# Designing a minibinder against a clostridial DUF1273 protein

How do you grip a helical surface where leucine, alanine and cysteine lie beside charged side chains? Nonpolar groups gain from burial, while charges pay for losing their water. That is the problem posed by our target, a DUF1273 domain-containing protein from Clostridia.

Target sequence: MNCSDSRPDFEGKQSNTLSCPALNVAFTGHRADSLPWGFNESSDECRKLKADLLCAISCAYAEGKRCFLSGMASGVDIYAAEAVLQLRETLPGIALVCVFPCPSRDSRSAAIAAAADSVIVLSSEYCAGCMKRRNRFLVENASMLIAVYDGRRTGGTFQTVGMAARRGLRTVILNPAAKNV

Starting minibinder: QDRRRRRRVRRFLRRLFRIFIRVAFPSPRQRRRAQRAFRRKVRSFASNRREGLRQFAAFVRGLIRALRRQ

Here is the predicted structure of the unmutated complex.
């Protein structure tokens, strides 16, 4: 919460926190059950992805980015949010914004949100289209997208990458199935 | 002055690297190897934080890429 041009007040107007999209980075990526290693986070592949995320966030920070937005879905969104929190101990001014489509009961996401710099919940309850609305909100409030994406042409990650491309966001793609980049 | 600034930037980058090696390398032997490589390389990094961080990221990206190729 260090966008000096606009900041949340006593009322917590999160839109003011996000009024400086030039400093904002959104994440997108596959859910845990769609990653090559599934839920096995101790795998070498998952460790390497988490290291790639730390690297991508650090690079964005070096370019001047400060606010990092996660949609808080399982898998990549959680890994990315946790990476921002880990880096916050060392990178001054870096911030995590958690953007939930609706309230979540997940204990891991609750712990992340409790530590986050800001939390946005877009709807009071689940409804059809809330995930798409959340993905649109991320792209609309960022100037850069870090995507963990294997190139499949279906699902929420594909949709979010497409939205970002149409809006001209600079996109960094980390392919969890590839041996390069 | 410059020497003091350089030591601060290196200390900052070493702290950051500890986060990376903890995530990337599960074994103490791998961590020690990575740390040795970093200590040698960090001497060549710029003495300002912004450029030093860019060089750091490039080094780490290369390290991750090498690990993936085995």
């Amino acid at each position: 919460m260090n966008c000096s041009d606009s900041r949340p007040d006593f009322e917590g107007k999160q839109s003011n926190t996000l009024s400086c999209p030039a400093l904002n980075v959104a994440f997108t990526g596959h859910r845990a059950d769609s990653l090559p290693w599934g839920f096995n986070e101790s795998s070498d592949e998952c460790r390497k992805l988490k290291a790639d995320l730390l690297c991508a966030i650090s690079c964005a920070y070096a370019e001047g980015k400060r606010c990092f937005l996660s949609g808080m879905a399982s898998g990549v969104d959680i890994y990315a949010a946790e990476a921002v929190l880990q880096l916050r101990e060392t990178l001054p001014g870096i911030a995590l914004v958690c953007v939930f489509p609706c309230p979540s009961r997940d204990s891991r996401s609750a712990a992340i949100a409790a530590a986050a710099d800001s939390v946005i919940v877009l709807s009071s309850e689940y409804c059809a289209g809330c995930m798409k609305r959340r993905n649109r909100f991320l792209v609309e409030n960022a100037s850069m997208l870090i995507a963990v994406y294997d190139g499949r042409r279906t699902g929420g990650t594909f949709q979010t990458v497409g939205m970002a491309a149409r809006r001209g966001l600079r996109t960094v793609i980390l392919n969890p199935a590839a041996k390069n980049v | 002055q410059d020497r003091r600034r350089r030591r601060r930037v290196r200390r900052f980058l070493r702290r950051l690297f500890r986060i990376f090696i903890r995530v990337a390398f599960p074994s103490p032997r791998q961590r020690r190897r990575a740390q040795r490589a970093f200590r040698r390389k960090v001497r060549s990094f710029a003495s300002n934080r912004r450029e030093g961080l860019r060089q750091f990221a490039a080094f780490v990206r290369g390290l991750i890429r090498a690990l993936r190729r085995q």

Nobody has measured binding here; structures and outcomes alike are computed.

The binder initially meets the target mainly through its first and third helices. Each design makes substitutions in the binder and is compared with the parent sequence, the best so far.

## 1. Positions 17 and 23

Consider p.Phe17Leu/p.Val23Thr, which tends to improve predicted binding. Both lie in the first helix. Position 17 makes no steady contact before or after, while Thr23, a similarly shaped but more polar replacement, keeps valine's packing against target Lys50 and Leu54. The contacts don't explain the gain, and we carry both substitutions forward.

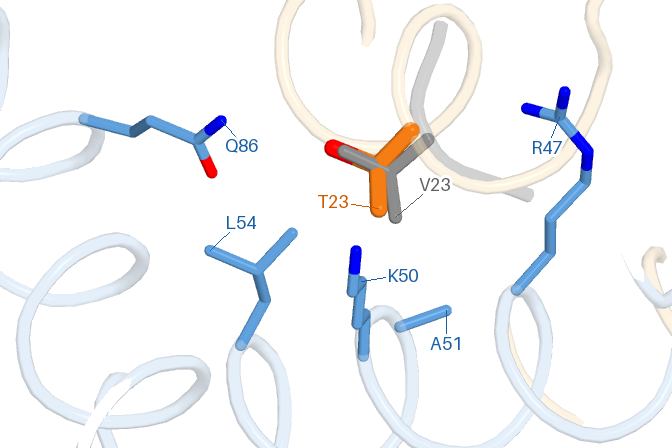
Here is p.Val23Thr near target Lys50 and Leu54, with the old side chain gray, the new one orange and target residues blue. Dashes in these pictures mark polar contacts in a single prediction; only those that persist from model to model count as bonds in the text.

## 2. Position 16

Our model estimates that p.Leu16Val diminishes binding. In the first helix, leucine rests against target Thr90 and Leu91; the shorter valine reaches only Thr90. Reach seems to matter, and a new salt bridge from binder Arg22 to target Glu89 doesn't compensate. We keep leucine.

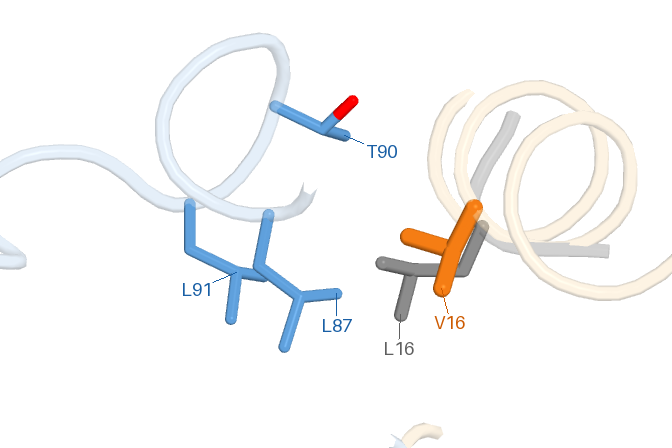
We see p.Leu16Val beside target Leu87, Thr90 and Leu91.

## 3. Position 20

What is modeled in this case is p.Phe20Gln, and it appears to impair binding. One helical turn along, the parent's phenylalanine covers target Leu54 and Cys55. Glutamine loses Cys55, and its polar amide probably suits this nonpolar patch poorly. The parent sequence stands.

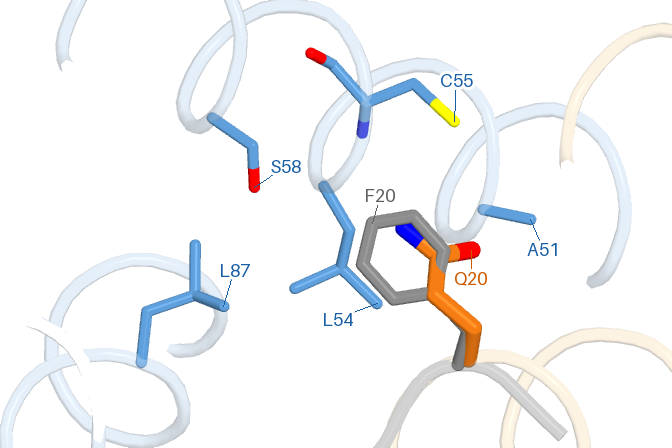
This view shows p.Phe20Gln near target Leu54 and Cys55.

## 4. Positions 12, 16, 68 and 69

Scoring p.Phe12Thr/p.Leu16Arg/p.Arg68Val/p.Arg69Phe suggests far poorer binding, with no reliably predicted placement of the binder. In the parent, Phe12 and Leu16 cover target Thr90 and Leu91; in the third helix, Arg68 leans on target Lys48 and Arg69 grazes Val181. A charge replacing Leu16 is a plausible culprit, but we can't separate the substitutions, and keep none.

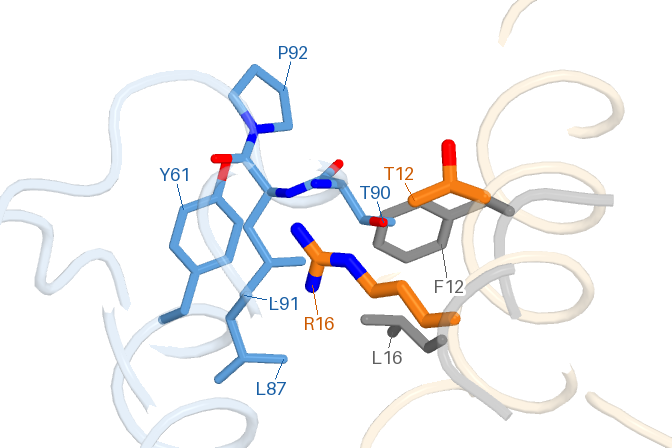
Laid onto the earlier design's pose, p.Leu16Arg/p.Phe12Thr appears near target Thr90 and Leu91.

## 5. Position 49

Next, p.Arg49Phe on the target: probably a wash. This third-helix arginine only brushes target Pro92, whereas phenylalanine settles against Tyr61. Aromatic packing looks attractive, and some contacts form elsewhere, but binder Leu16 loses target Leu91, perhaps cancelling the benefit. The parent sequence stays.

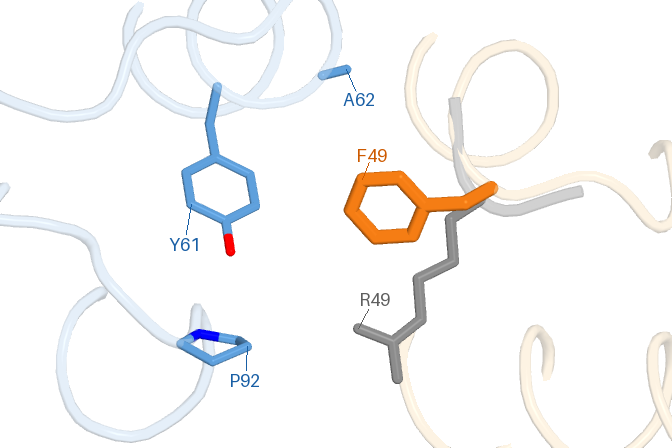
Target Tyr61, Ala62 and Pro92 are drawn with p.Arg49Phe.

## 6. Positions 16 and 69

Consider p.Leu16Val/p.Arg69Trp, which tends to worsen predicted binding. Valine again falls short of target Leu91. Tryptophan lies against target Asp44 and Lys48, where arginine merely skimmed Val181, yet that added surface doesn't rescue the design. We drop both.

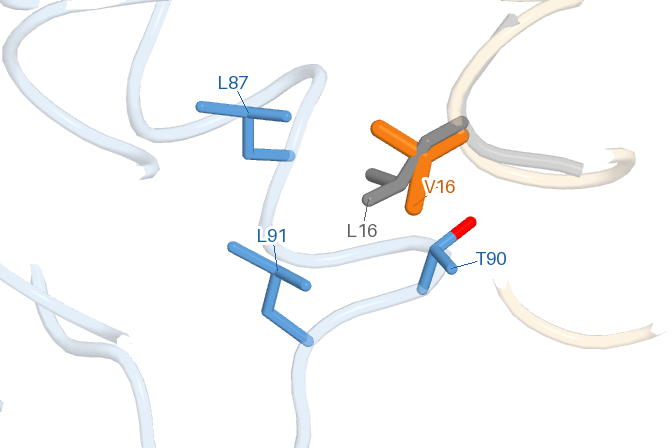
Here p.Leu16Val appears with target Leu87, Thr90 and Leu91.

## 7. Position 57

Our model estimates that p.Ala57Val boosts binding. From the third helix, alanine scarcely reaches target Cys55 and Cys59; valine packs against both. Its extra methyl groups likely fill space beside these fairly nonpolar side chains. Binder Ile64 also gains target Lys48, while binder Val60 loses Cys55. This becomes the parent sequence.

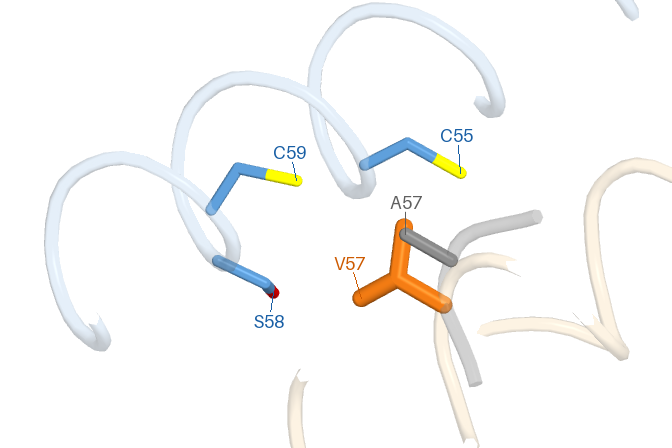
We see p.Ala57Val beside target Cys55, Ser58 and Cys59.

## 8. Position 65

What is modeled here is p.Arg65Asp, and it appears to leave binding essentially unaffected. This third-helix arginine has no lasting partner, while aspartate forms a salt bridge with target Lys48. Such pairs may gain little when water competes for both charges. Packing also shifts, with binder Val57 trading target Cys59 for Ser58. We retain arginine.

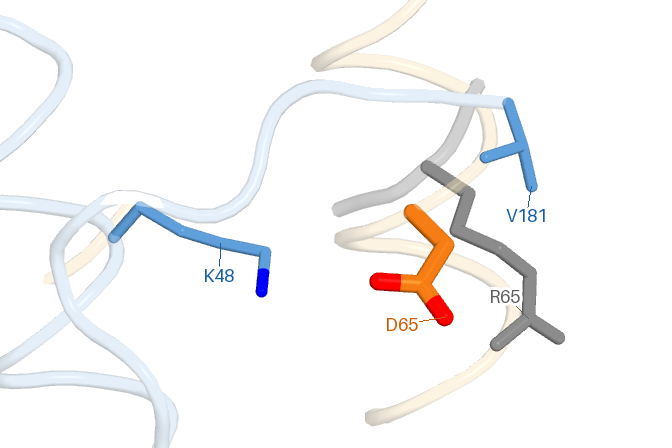
This view shows p.Arg65Asp with target Lys48 and Val181.

## 9. Positions 16, 20, 23 and 61

Scoring p.Leu16Glu/p.Phe20Met/p.Thr23Met/p.Arg61Phe suggests much poorer binding, and the predicted arrangement becomes uncertain. All these positions pack against the target in the parent: 16 on Thr90 and Leu91, 20 on Leu54 and Cys55, 23 on Lys50 and Leu54, and 61 on Cys55. A charge at 16 is again suspect, though not isolated. Nothing carries forward.

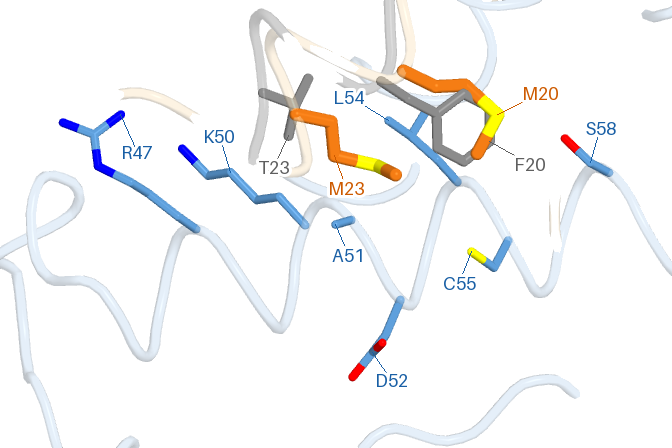
Laid onto the earlier design's pose, p.Thr23Met/p.Phe20Met appears near target Lys50, Leu54 and Cys55.

## 10. Position 4

Now p.Arg4Ala on the target: probably no real change. Neither side chain, near the start of the first helix, engages the target steadily, so there is presumably little to lose. Binder Val60 regains target Cys55, but the parent sequence stays.

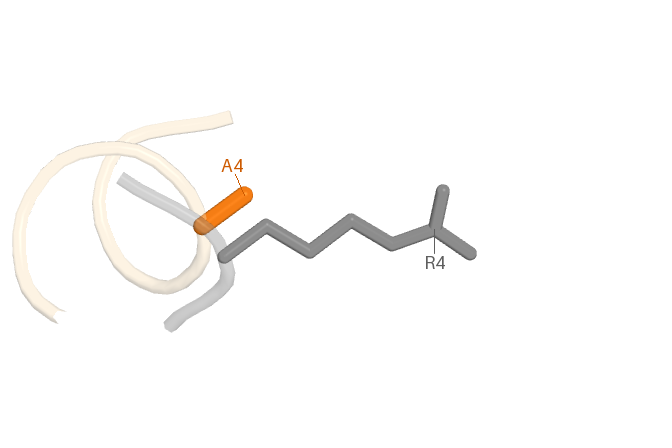
Here is p.Arg4Ala, with no target residue close enough to draw.

## 11. Positions 20 and 23

Consider p.Phe20Leu/p.Thr23Ser, which tends to worsen predicted binding sharply. Leucine keeps target Leu54 but loses Cys55. Serine, lacking threonine's methyl group, only grazes Lys50, Leu54 and their neighbors on the target. Shrinking both side chains probably leaves this patch underpacked, so we discard the pair.

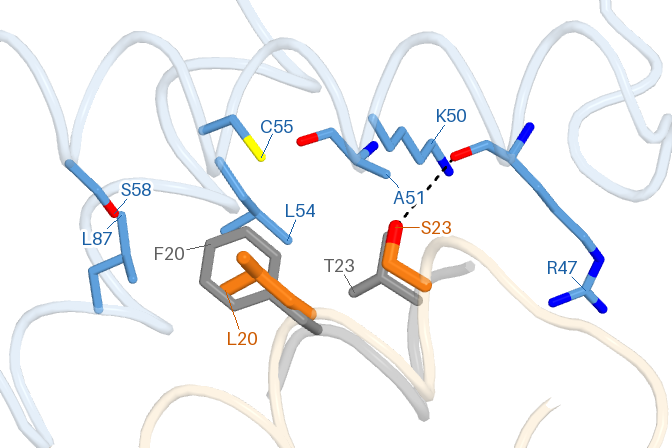
We see p.Thr23Ser/p.Phe20Leu facing target Lys50, Leu54 and Cys55.

## 12. Positions 57 and 65

Our model estimates that p.Val57Tyr/p.Arg65Val greatly diminishes binding. Tyrosine hydrogen-bonds to target Ser58 and keeps Cys59, but gives up Cys55; Val65 just brushes target Val181. Binder Leu16, Arg50 and Arg61 all lose packing, hinting that the bulky ring disturbs the wider fit. We keep neither substitution.

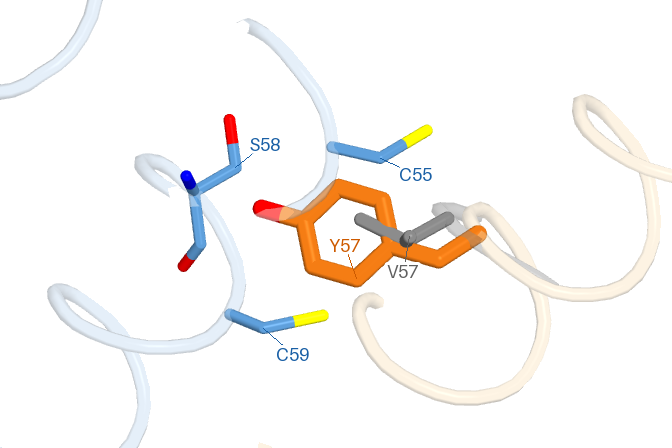
Target Cys55, Ser58 and Cys59 are drawn with p.Val57Tyr.

## 13. Positions 15, 26, 57 and 68

What is modeled in this case is p.Arg15Gln/p.Pro26Tyr/p.Val57Gln/p.Arg68Ile, and it appears to impair binding severely. Position 15 still skims target Thr90, and Tyr26, in a loop, adds target Ser42 to proline's contact with Arg47. Ile68 packs on target Asp44 and Lys48, removing a like-charge encounter with Lys48 but also a hydrogen bond to the Lys179 backbone.

Gln57, like tyrosine, loses target Cys55 while hydrogen-bonding to Ser58, here to its backbone. That shared loss is suggestive, though not proof. The parent sequence stands.

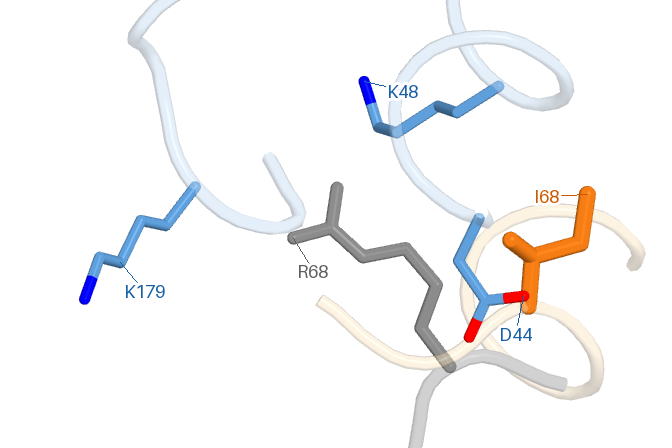
This view shows p.Arg68Ile near target Asp44, Lys48 and Lys179.

## 14. Position 20

Scoring p.Phe20Met suggests poorer binding. Methionine preserves the packing on target Leu54 and Cys55, and binder Thr23 gains target Ala51, so the contacts don't explain the decline. Perhaps a flexible chain fits less snugly than a rigid ring. Phenylalanine stays for this round.

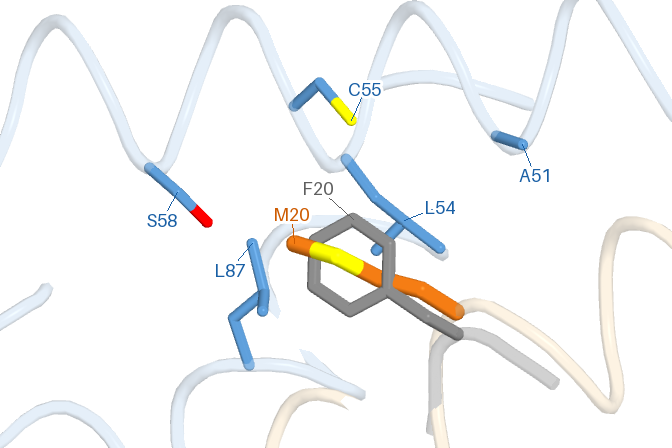
Here p.Phe20Met appears beside target Leu54 and Cys55.

## 15. Positions 12, 20, 49 and 54

Now p.Phe12Val/p.Phe20Met/p.Arg49Phe/p.Arg54Leu on the target: a probable improvement. Val12 largely withdraws from target Thr90 and Leu91, Met20 retains target Leu54 and Cys55, and Phe49 meets target Tyr61. In the third helix, binder Leu54 packs against target Cys59 and Ala62, where arginine hardly reached Ala62.

Tried singly, Met20 was unfavorable and Phe49 neutral. The new leucine's nonpolar fit is therefore an appealing explanation, but Val12 or the combination could be responsible. All four enter the parent sequence.

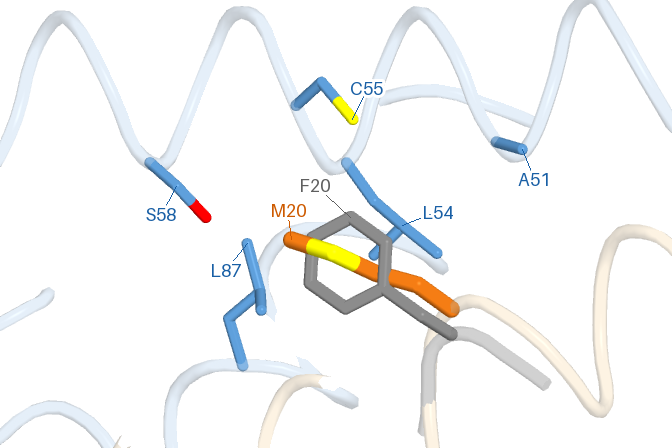
We see p.Phe20Met with target Ala51, Leu54 and Cys55.

## 16. Position 24

Consider p.Ala24Ile, which tends to leave predicted binding alone. In the first helix, isoleucine turns alanine's glancing contact with target Ala51 into packing. Other contacts form too, but binder Arg31 approaches the like-charged target Arg47, and binder Arg68 loses target Asp44. These effects may cancel, and we keep alanine.

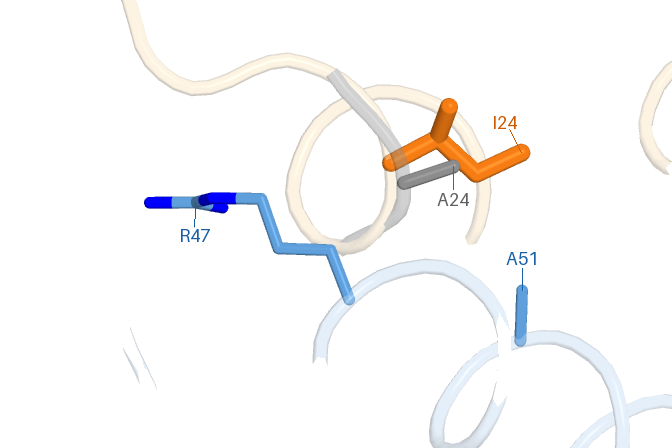
Target Arg47 and Ala51 are drawn with p.Ala24Ile.

## What the target wants

The best is design 15, carrying p.Phe12Val/p.Phe17Leu/p.Phe20Met/p.Val23Thr/p.Arg49Phe/p.Arg54Leu/p.Ala57Val. It has a confidently modeled interface and is predicted to bind far better than the start.

Final sequence: QDRRRRRRVRRVLRRLLRIMIRTAFPSPRQRRRAQRAFRRKVRSFASNFREGLLQFVAFVRGLIRALRRQ

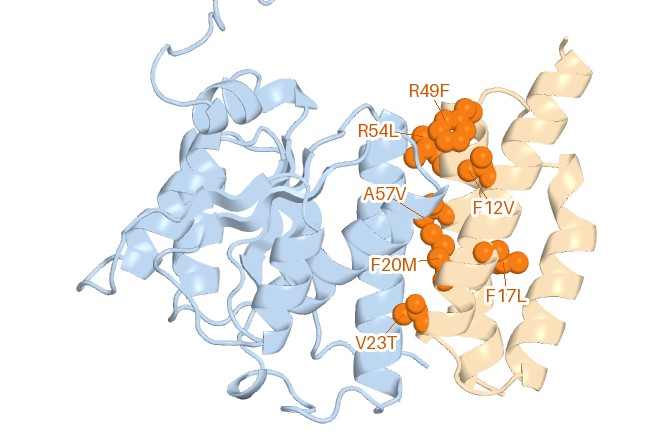
The whole final complex shows the target pale blue, the binder pale orange and side chains differing from the start as orange spheres.

The predictions favor close, largely nonpolar packing from two helices. On the binder's first helix, keep leucine at 16 to reach target Thr90 and Leu91, with Ile19 against target Leu54 and Gln86. Position 20 wants a large hydrophobic side chain over target Leu54 and Cys55: phenylalanine does better in isolation, though methionine serves in the final combination. Threonine fits beside it at 23.

On the third helix, the best-supported choice is a compact valine at 57 against target Cys55 and Cys59. Binder Leu53, Leu54 and Phe49 extend the packing across target Ser58, Cys59, Tyr61 and Ala62, though their individual value is unproven.

The predictions argue against shortening Leu16 or making position 20 polar. Less certainly, because these came with other substitutions, avoid charges at 16, serine at 23, and bulky or polar groups at 57. An extra salt bridge or hydrogen bond seems a poor trade for lost packing.